The target is a YchJ-like middle NTF2-like domain-containing protein from Chlamydiota.

Target sequence: MSCSCHSEKPYEKCCAPYHAGTLLPPTASALMRSRYSGYALGKVDYILDTTHPDHPDNRIPIAQRRKQIEAFCQQTRFEGLEILSSEDGEPYSYVIFRAILSQNGVDGSFTERSQFAKVKGRWLYLKGERPNVSHGSTRGDE

Starting nanobody, numbered sequentially along the chain: QVQLQESGGGLVQPGGSLRLSCAASGTTRIIFNMGWYRQAPGKERELVASIGPFGSIDYAESVEGRFTISRDNVKNTLYLQMNSLKPEDTAMYYCRDEDTDSWGQGTQVTVSS

All structures and binding effects described here are predictions, not measurements, and may be mistaken.

The first variant carries p.Pro53Ile in the nanobody's CDR2, where proline rests against target Phe72 and Phe110. Predicted affinity is lower than for the starting design, which remains the incumbent. No reliable binding pose emerges. Isoleucine is hydrophobic too, so the loss may reflect proline's compact shape or its restraint of the backbone.

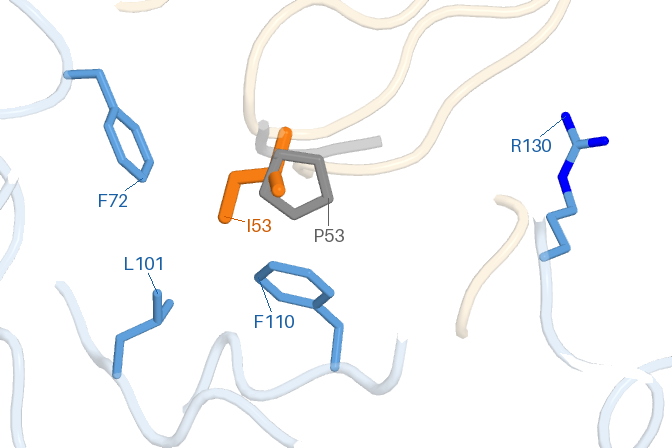
The p.Pro53Ile site with the old side chain in gray, the new one in orange, and target Phe72, Leu101, Phe110 and Arg130 in blue. Throughout, dashed lines are the polar contacts of just the one model drawn; a bond that most other predictions lack is treated as absent in the text.

In CDR1, p.Ile30Glu replaces a residue that lies against target Ala71 and Gln75 and hydrogen-bonds through its backbone to target Gln103. The variant has lower predicted affinity and cannot be placed with confidence. A carboxylate is probably costly to shield from water among these uncharged neighbors.

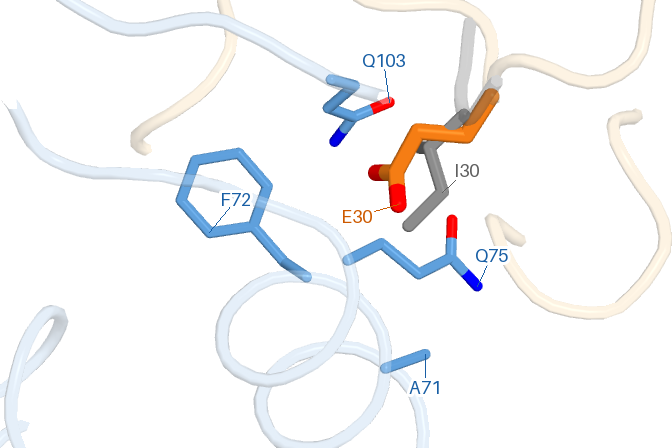
The p.Ile30Glu site with target Ala71, Phe72, Gln75 and Gln103.

The mutation p.Ile30Leu exchanges the same isoleucine, beside target Ala71 and Gln75, for its isomer. Predicted affinity is essentially unchanged, and the incumbent stays. Leucine preserves the contacts and adds packing against target Gln103, suggesting that the branching pattern matters little here.

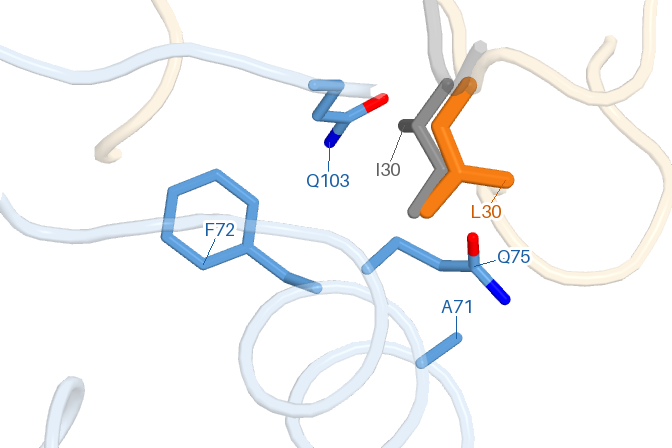
The p.Ile30Leu site with target Ala71, Phe72, Gln75 and Gln103.

With p.Pro53Leu, leucine takes the proline's place against target Phe72 and Phe110. Much lower predicted affinity results, with no dependable pose. Moving the branch farther from the backbone apparently supplies nothing that makes up for the ring.

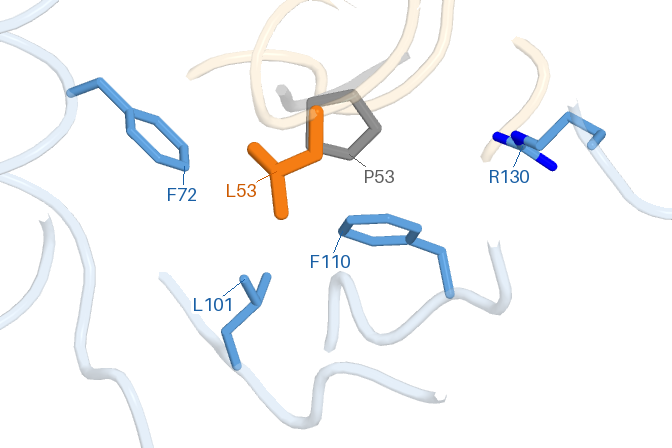
The p.Pro53Leu site with target Phe72, Leu101, Phe110 and Arg130.

The next variant combines p.Phe32Tyr, p.Phe54Ser and p.Ser56Val. In CDR1, Phe32 contacts target Phe72, Leu101, Gln103 and Gly108. In CDR2, Phe54 sits among target Tyr36, Tyr39, Phe72, Phe78, Phe97 and Phe110, while Ser56 hydrogen-bonds to target Glu112. Predicted affinity is far lower, and the binding mode is uncertain. Emptying the aromatic pocket is a plausible cause, although the three effects cannot be separated.

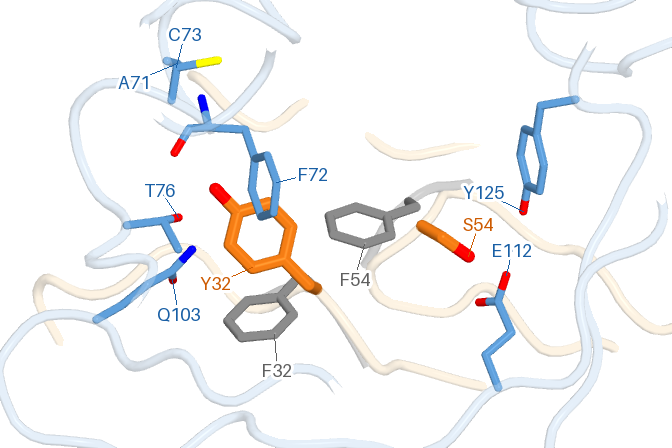
The p.Phe54Ser and p.Phe32Tyr sites, laid onto the earlier design's pose, with target Ala71, Phe72, Cys73, Thr76, Gln103, Glu112 and Tyr125.

On its own, p.Phe32Leu removes the ring that meets target Phe72, Leu101, Gln103 and Gly108. Predicted affinity is higher, and this variant becomes the incumbent. Leucine retains target Phe72 and Gln103. Elsewhere, binder Asp58 and Asp72 gain hydrogen bonds to target Arg130 and Gln68, while binder Thr28 and Arg71 each lose one. The smaller side chain may let the nanobody settle more comfortably.

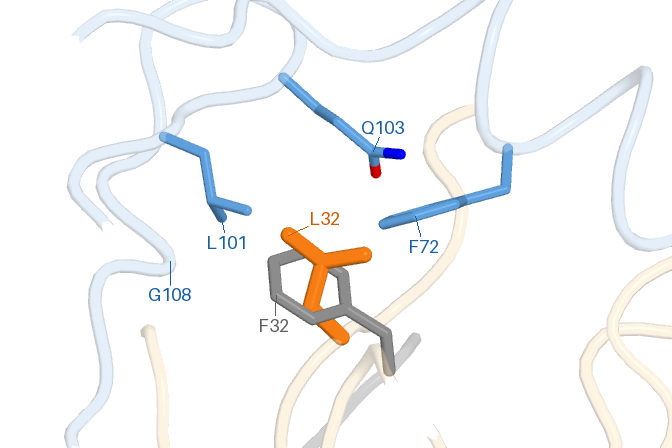
The p.Phe32Leu site with target Phe72, Leu101, Gln103 and Gly108.

In CDR3, p.Asp99Asn neutralizes a residue that only grazes target Val106, Asp107 and Gly108. The variant falls below the incumbent in predicted affinity. Asparagine hydrogen-bonds to the backbone of target Asp107 and touches Gly108, so the contacts do not explain the decline.

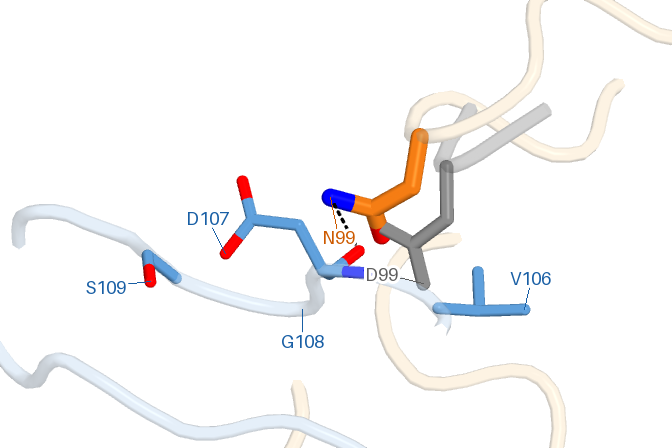
The p.Asp99Asn site with target Val106, Asp107, Gly108 and Ser109.

The CDR2 mutation p.Ser50Leu enlarges a residue at the fringe of target Arg130. It makes no appreciable difference to predicted affinity and is not kept. Leucine now lies against the arginine, but this contact seems to be worth little.

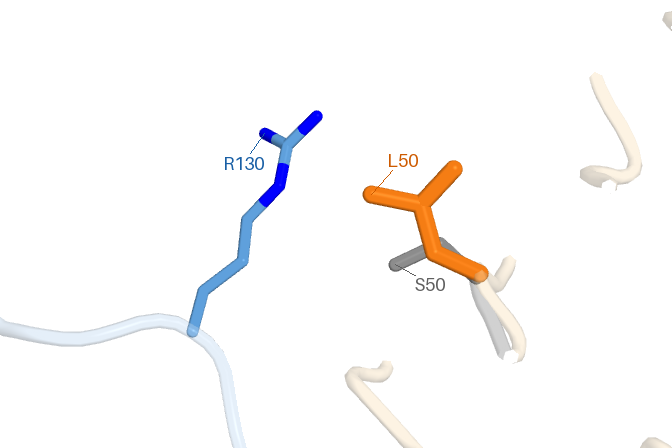
The p.Ser50Leu site with target Arg130.

Another variant joins p.Leu32Ala, p.Phe54Arg and p.Asp58Pro. Binder Leu32 touches target Phe72 and Gln103, Phe54 fills the aromatic pocket, and Asp58 in CDR2 lies along target Glu129 and Arg130. Predicted affinity is lower. The nanobody adopts a different pose, in which Arg54 forms a salt bridge with target Glu112 but keeps only some of the aromatic partners. Ala32 meets target Phe110, and Pro58 makes almost no contact. The new ion pair presumably cannot repay the combined losses.

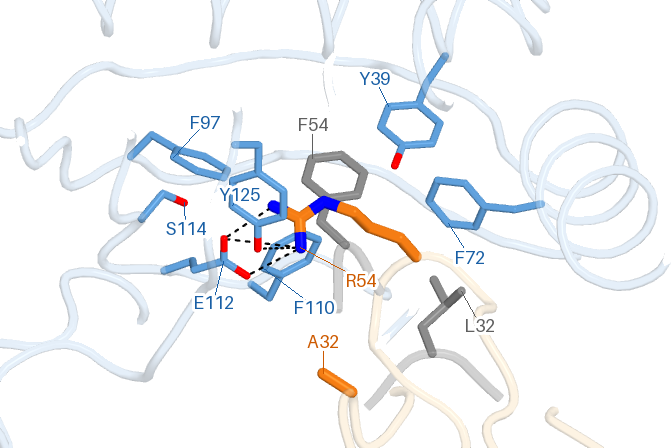
The p.Phe54Arg and p.Leu32Ala sites with target Tyr39, Phe72, Phe97, Phe110, Glu112, Ser114 and Tyr125.

The mutation p.Ile57Arg alters a CDR2 residue whose backbone hydrogen-bonds to that of target Gly128. Predicted affinity is much higher, making this the new incumbent. Arginine keeps that bond, lies against target Pro56 and forms a salt bridge with the target's own Asp57. Binder Glu98 also gains a salt bridge to target Arg130. Arginine likely suits the site because its long stem can pack while its charged tip reaches the acid.

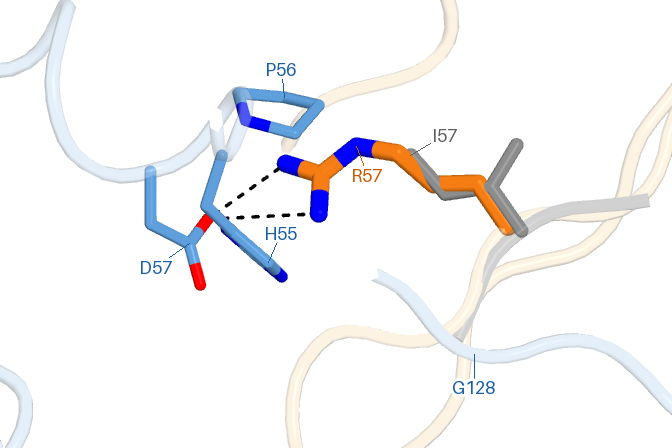
The p.Ile57Arg site with target His55, Pro56, Asp57 and Gly128.

Next come p.Leu32Ile, p.Asn33Gly and p.Asp99Val together. In this incumbent, Leu32 contacts target Phe72, Leu101, Gln103 and Gly108, its neighbor Asn33 hydrogen-bonds to the target's Gly108 backbone, and Asp99 skims the same loop. The combination gives lower predicted affinity. Val99 touches target Gly108, but Ile32 keeps only target Phe72 and Gln103, and Gly33 has no lasting partner. A looser hold by CDR1 may contribute, though no mutation is isolated.

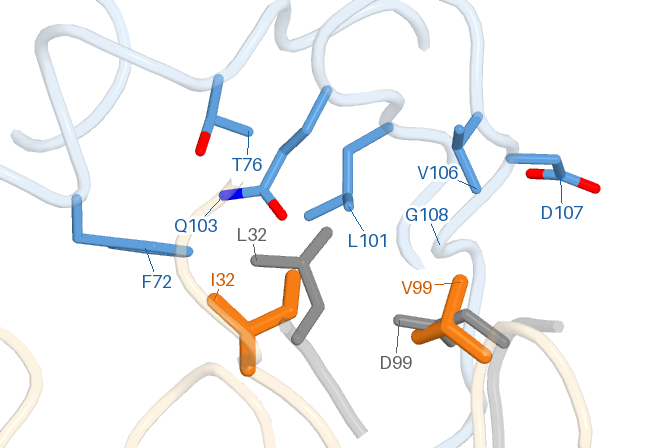
The p.Leu32Ile and p.Asp99Val sites with target Phe72, Thr76, Leu101, Gln103, Val106, Asp107 and Gly108.

With p.Pro53Val, a residue of similar size replaces the proline against target Phe72 and Phe110. Predicted affinity is far lower. Valine touches both rings, while target Arg130 trades its salt bridge with binder Glu98 for a hydrogen bond with binder Asn33. Taken with the isoleucine and leucine results, this suggests that proline's shaping of the loop matters beyond its packing.

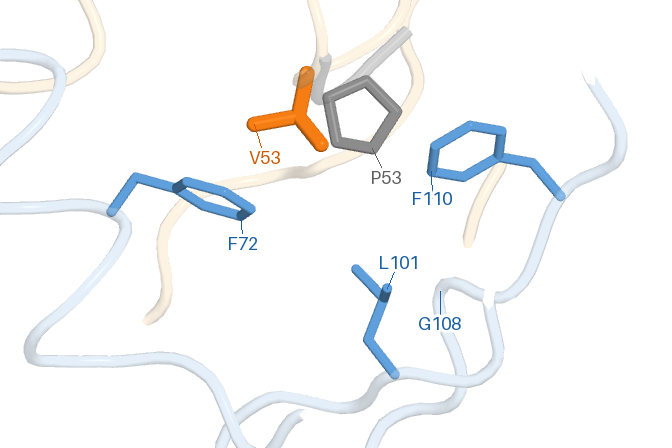
The p.Pro53Val site with target Phe72, Leu101, Gly108 and Phe110.

A further variant carries p.Ser56Val, p.Arg57Ile and p.Asp99Asn. Binder Ser56 lies against target Glu112 and Gly128, Arg57 pairs with target Asp57, and Asp99 sits near the target's Val106 loop. The result is much lower predicted affinity, without a trustworthy pose. This fits the earlier single comparisons at positions 57 and 99, and leaves the valine's share unknown.

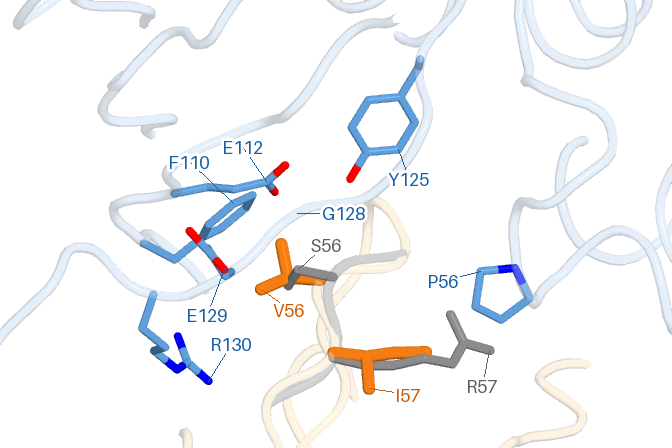
The p.Ser56Val and p.Arg57Ile sites with target Pro56, Phe110, Glu112, Tyr125, Gly128, Glu129 and Arg130.

The mutations p.Phe54Trp, p.Arg57Lys and p.Asp58Asn act on the pocket-filling ring, the salt bridge to target Asp57, and a hydrogen bond to the target's Arg130 backbone, respectively. Predicted affinity ends up far lower. Tryptophan loses target Phe78 and Leu101, lysine forms no salt bridge, and asparagine makes only glancing contacts. Each mutation is chemically conservative, so exact shape and reach probably matter, but their individual costs are unresolved.

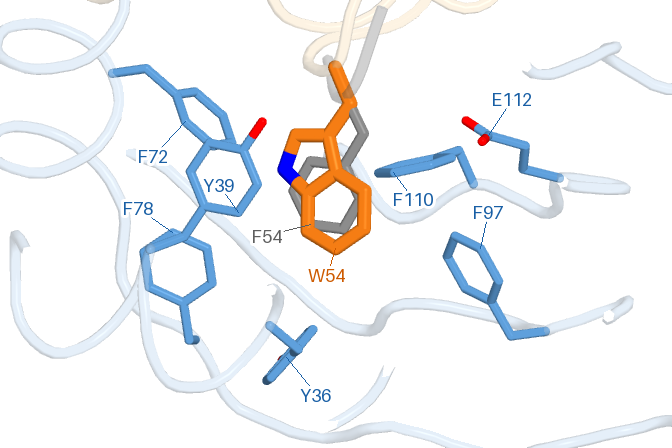
The p.Phe54Trp site with target Tyr36, Tyr39, Phe72, Phe78, Phe97, Phe110 and Glu112.

The following variant has p.Thr28Ser, p.Ile30Ser and p.Ser56Arg. In CDR1, Thr28 brushes target Gln75 and Asn104, and Ile30 rests on target Ala71, Phe72 and Gln75, while Ser56 in CDR2 meets target Glu112 and Gly128. Predicted affinity is higher, and all three pass into the new incumbent. Ser28 stays peripheral, Ser30 touches target Val106, and the backbones of binder Arg29 and Ile31 hydrogen-bond to target Asn104 and Gln103. Arg56 extends along target Gly128, Glu129 and Arg130 despite the nearby positive charge. The gain could come from the repositioned CDR1, the arginine's packing, or both.

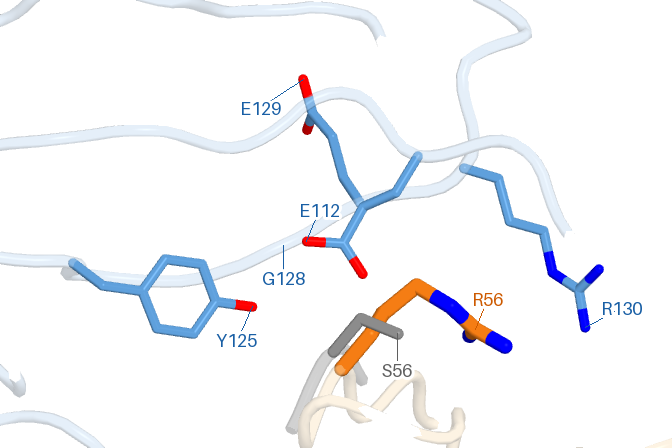
The p.Ser56Arg site with target Glu112, Tyr125, Gly128, Glu129 and Arg130.

The mutation p.Ile31Val shortens a CDR1 residue that engages target Gln103 through its backbone. This variant has lower predicted affinity than the incumbent. The hydrogen bond survives, though framework Asp72 of the binder loses contact with target Gln68. Nothing at the mutated site clearly accounts for the result.

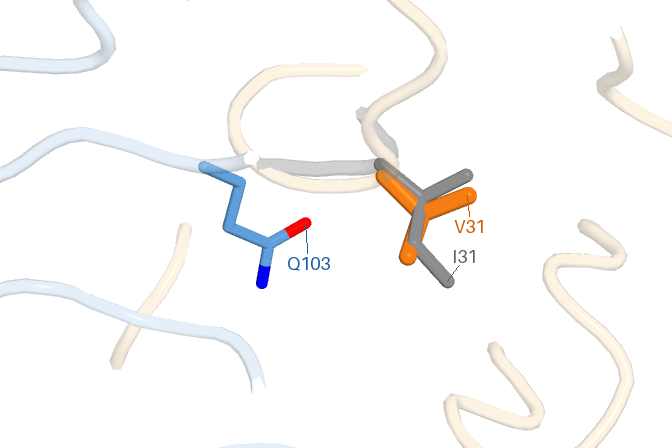
The p.Ile31Val site with target Gln103.

With p.Ser50Tyr, an aromatic ring replaces a serine that now hydrogen-bonds to target Arg130. Predicted affinity is about level, so the incumbent stands. Tyrosine gives up that bond and meets target Arg139, as does binder Glu98. Like the leucine result, this suggests a tolerant position with little to gain.

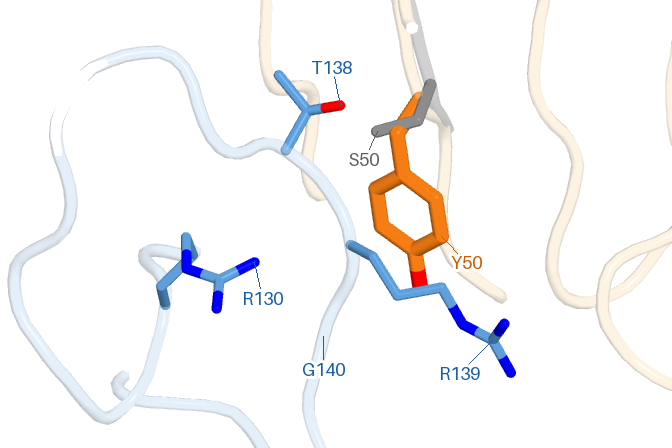
The p.Ser50Tyr site with target Arg130, Thr138, Arg139 and Gly140.

The best design overall carries p.Thr28Ser, p.Ile30Ser, p.Phe32Leu, p.Ser56Arg and p.Ile57Arg. It has a confidently modelled interface and much higher predicted affinity than the starting nanobody.

Final sequence: QVQLQESGGGLVQPGGSLRLSCAASGTSRSILNMGWYRQAPGKERELVASIGPFGRRDYAESVEGRFTISRDNVKNTLYLQMNSLKPEDTAMYYCRDEDTDSWGQGTQVTVSS

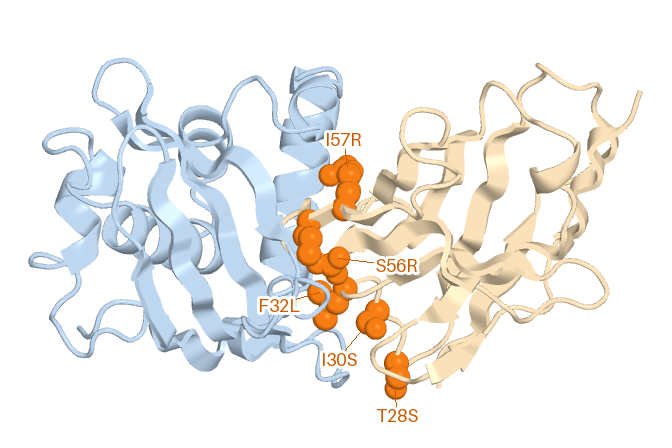
The final complex, with the target in pale blue, the binder in pale orange and side chains that differ from the start as orange spheres.

Against this target, the predictions favor a CDR2 with proline at position 53 and phenylalanine at 54, the latter seated among target Tyr36, Tyr39, Phe72, Phe78, Phe97, Leu101 and Phe110. They favor arginine at binder position 57 to reach target Asp57, and are compatible with Arg56 and Asp58 along the target's Gly128 to Arg130 stretch. In CDR1 they prefer leucine to phenylalanine at 32 and isoleucine to valine at 31, with backbone hydrogen bonds to target Gln103 and Asn104. Binder position 50 accepts varied side chains.

The predictions argue against branched aliphatic residues at 53, glutamate at 30 and asparagine at 99. They also discourage replacing Phe54, although that was only tried alongside other mutations. An added contact alone is no assurance of higher predicted affinity.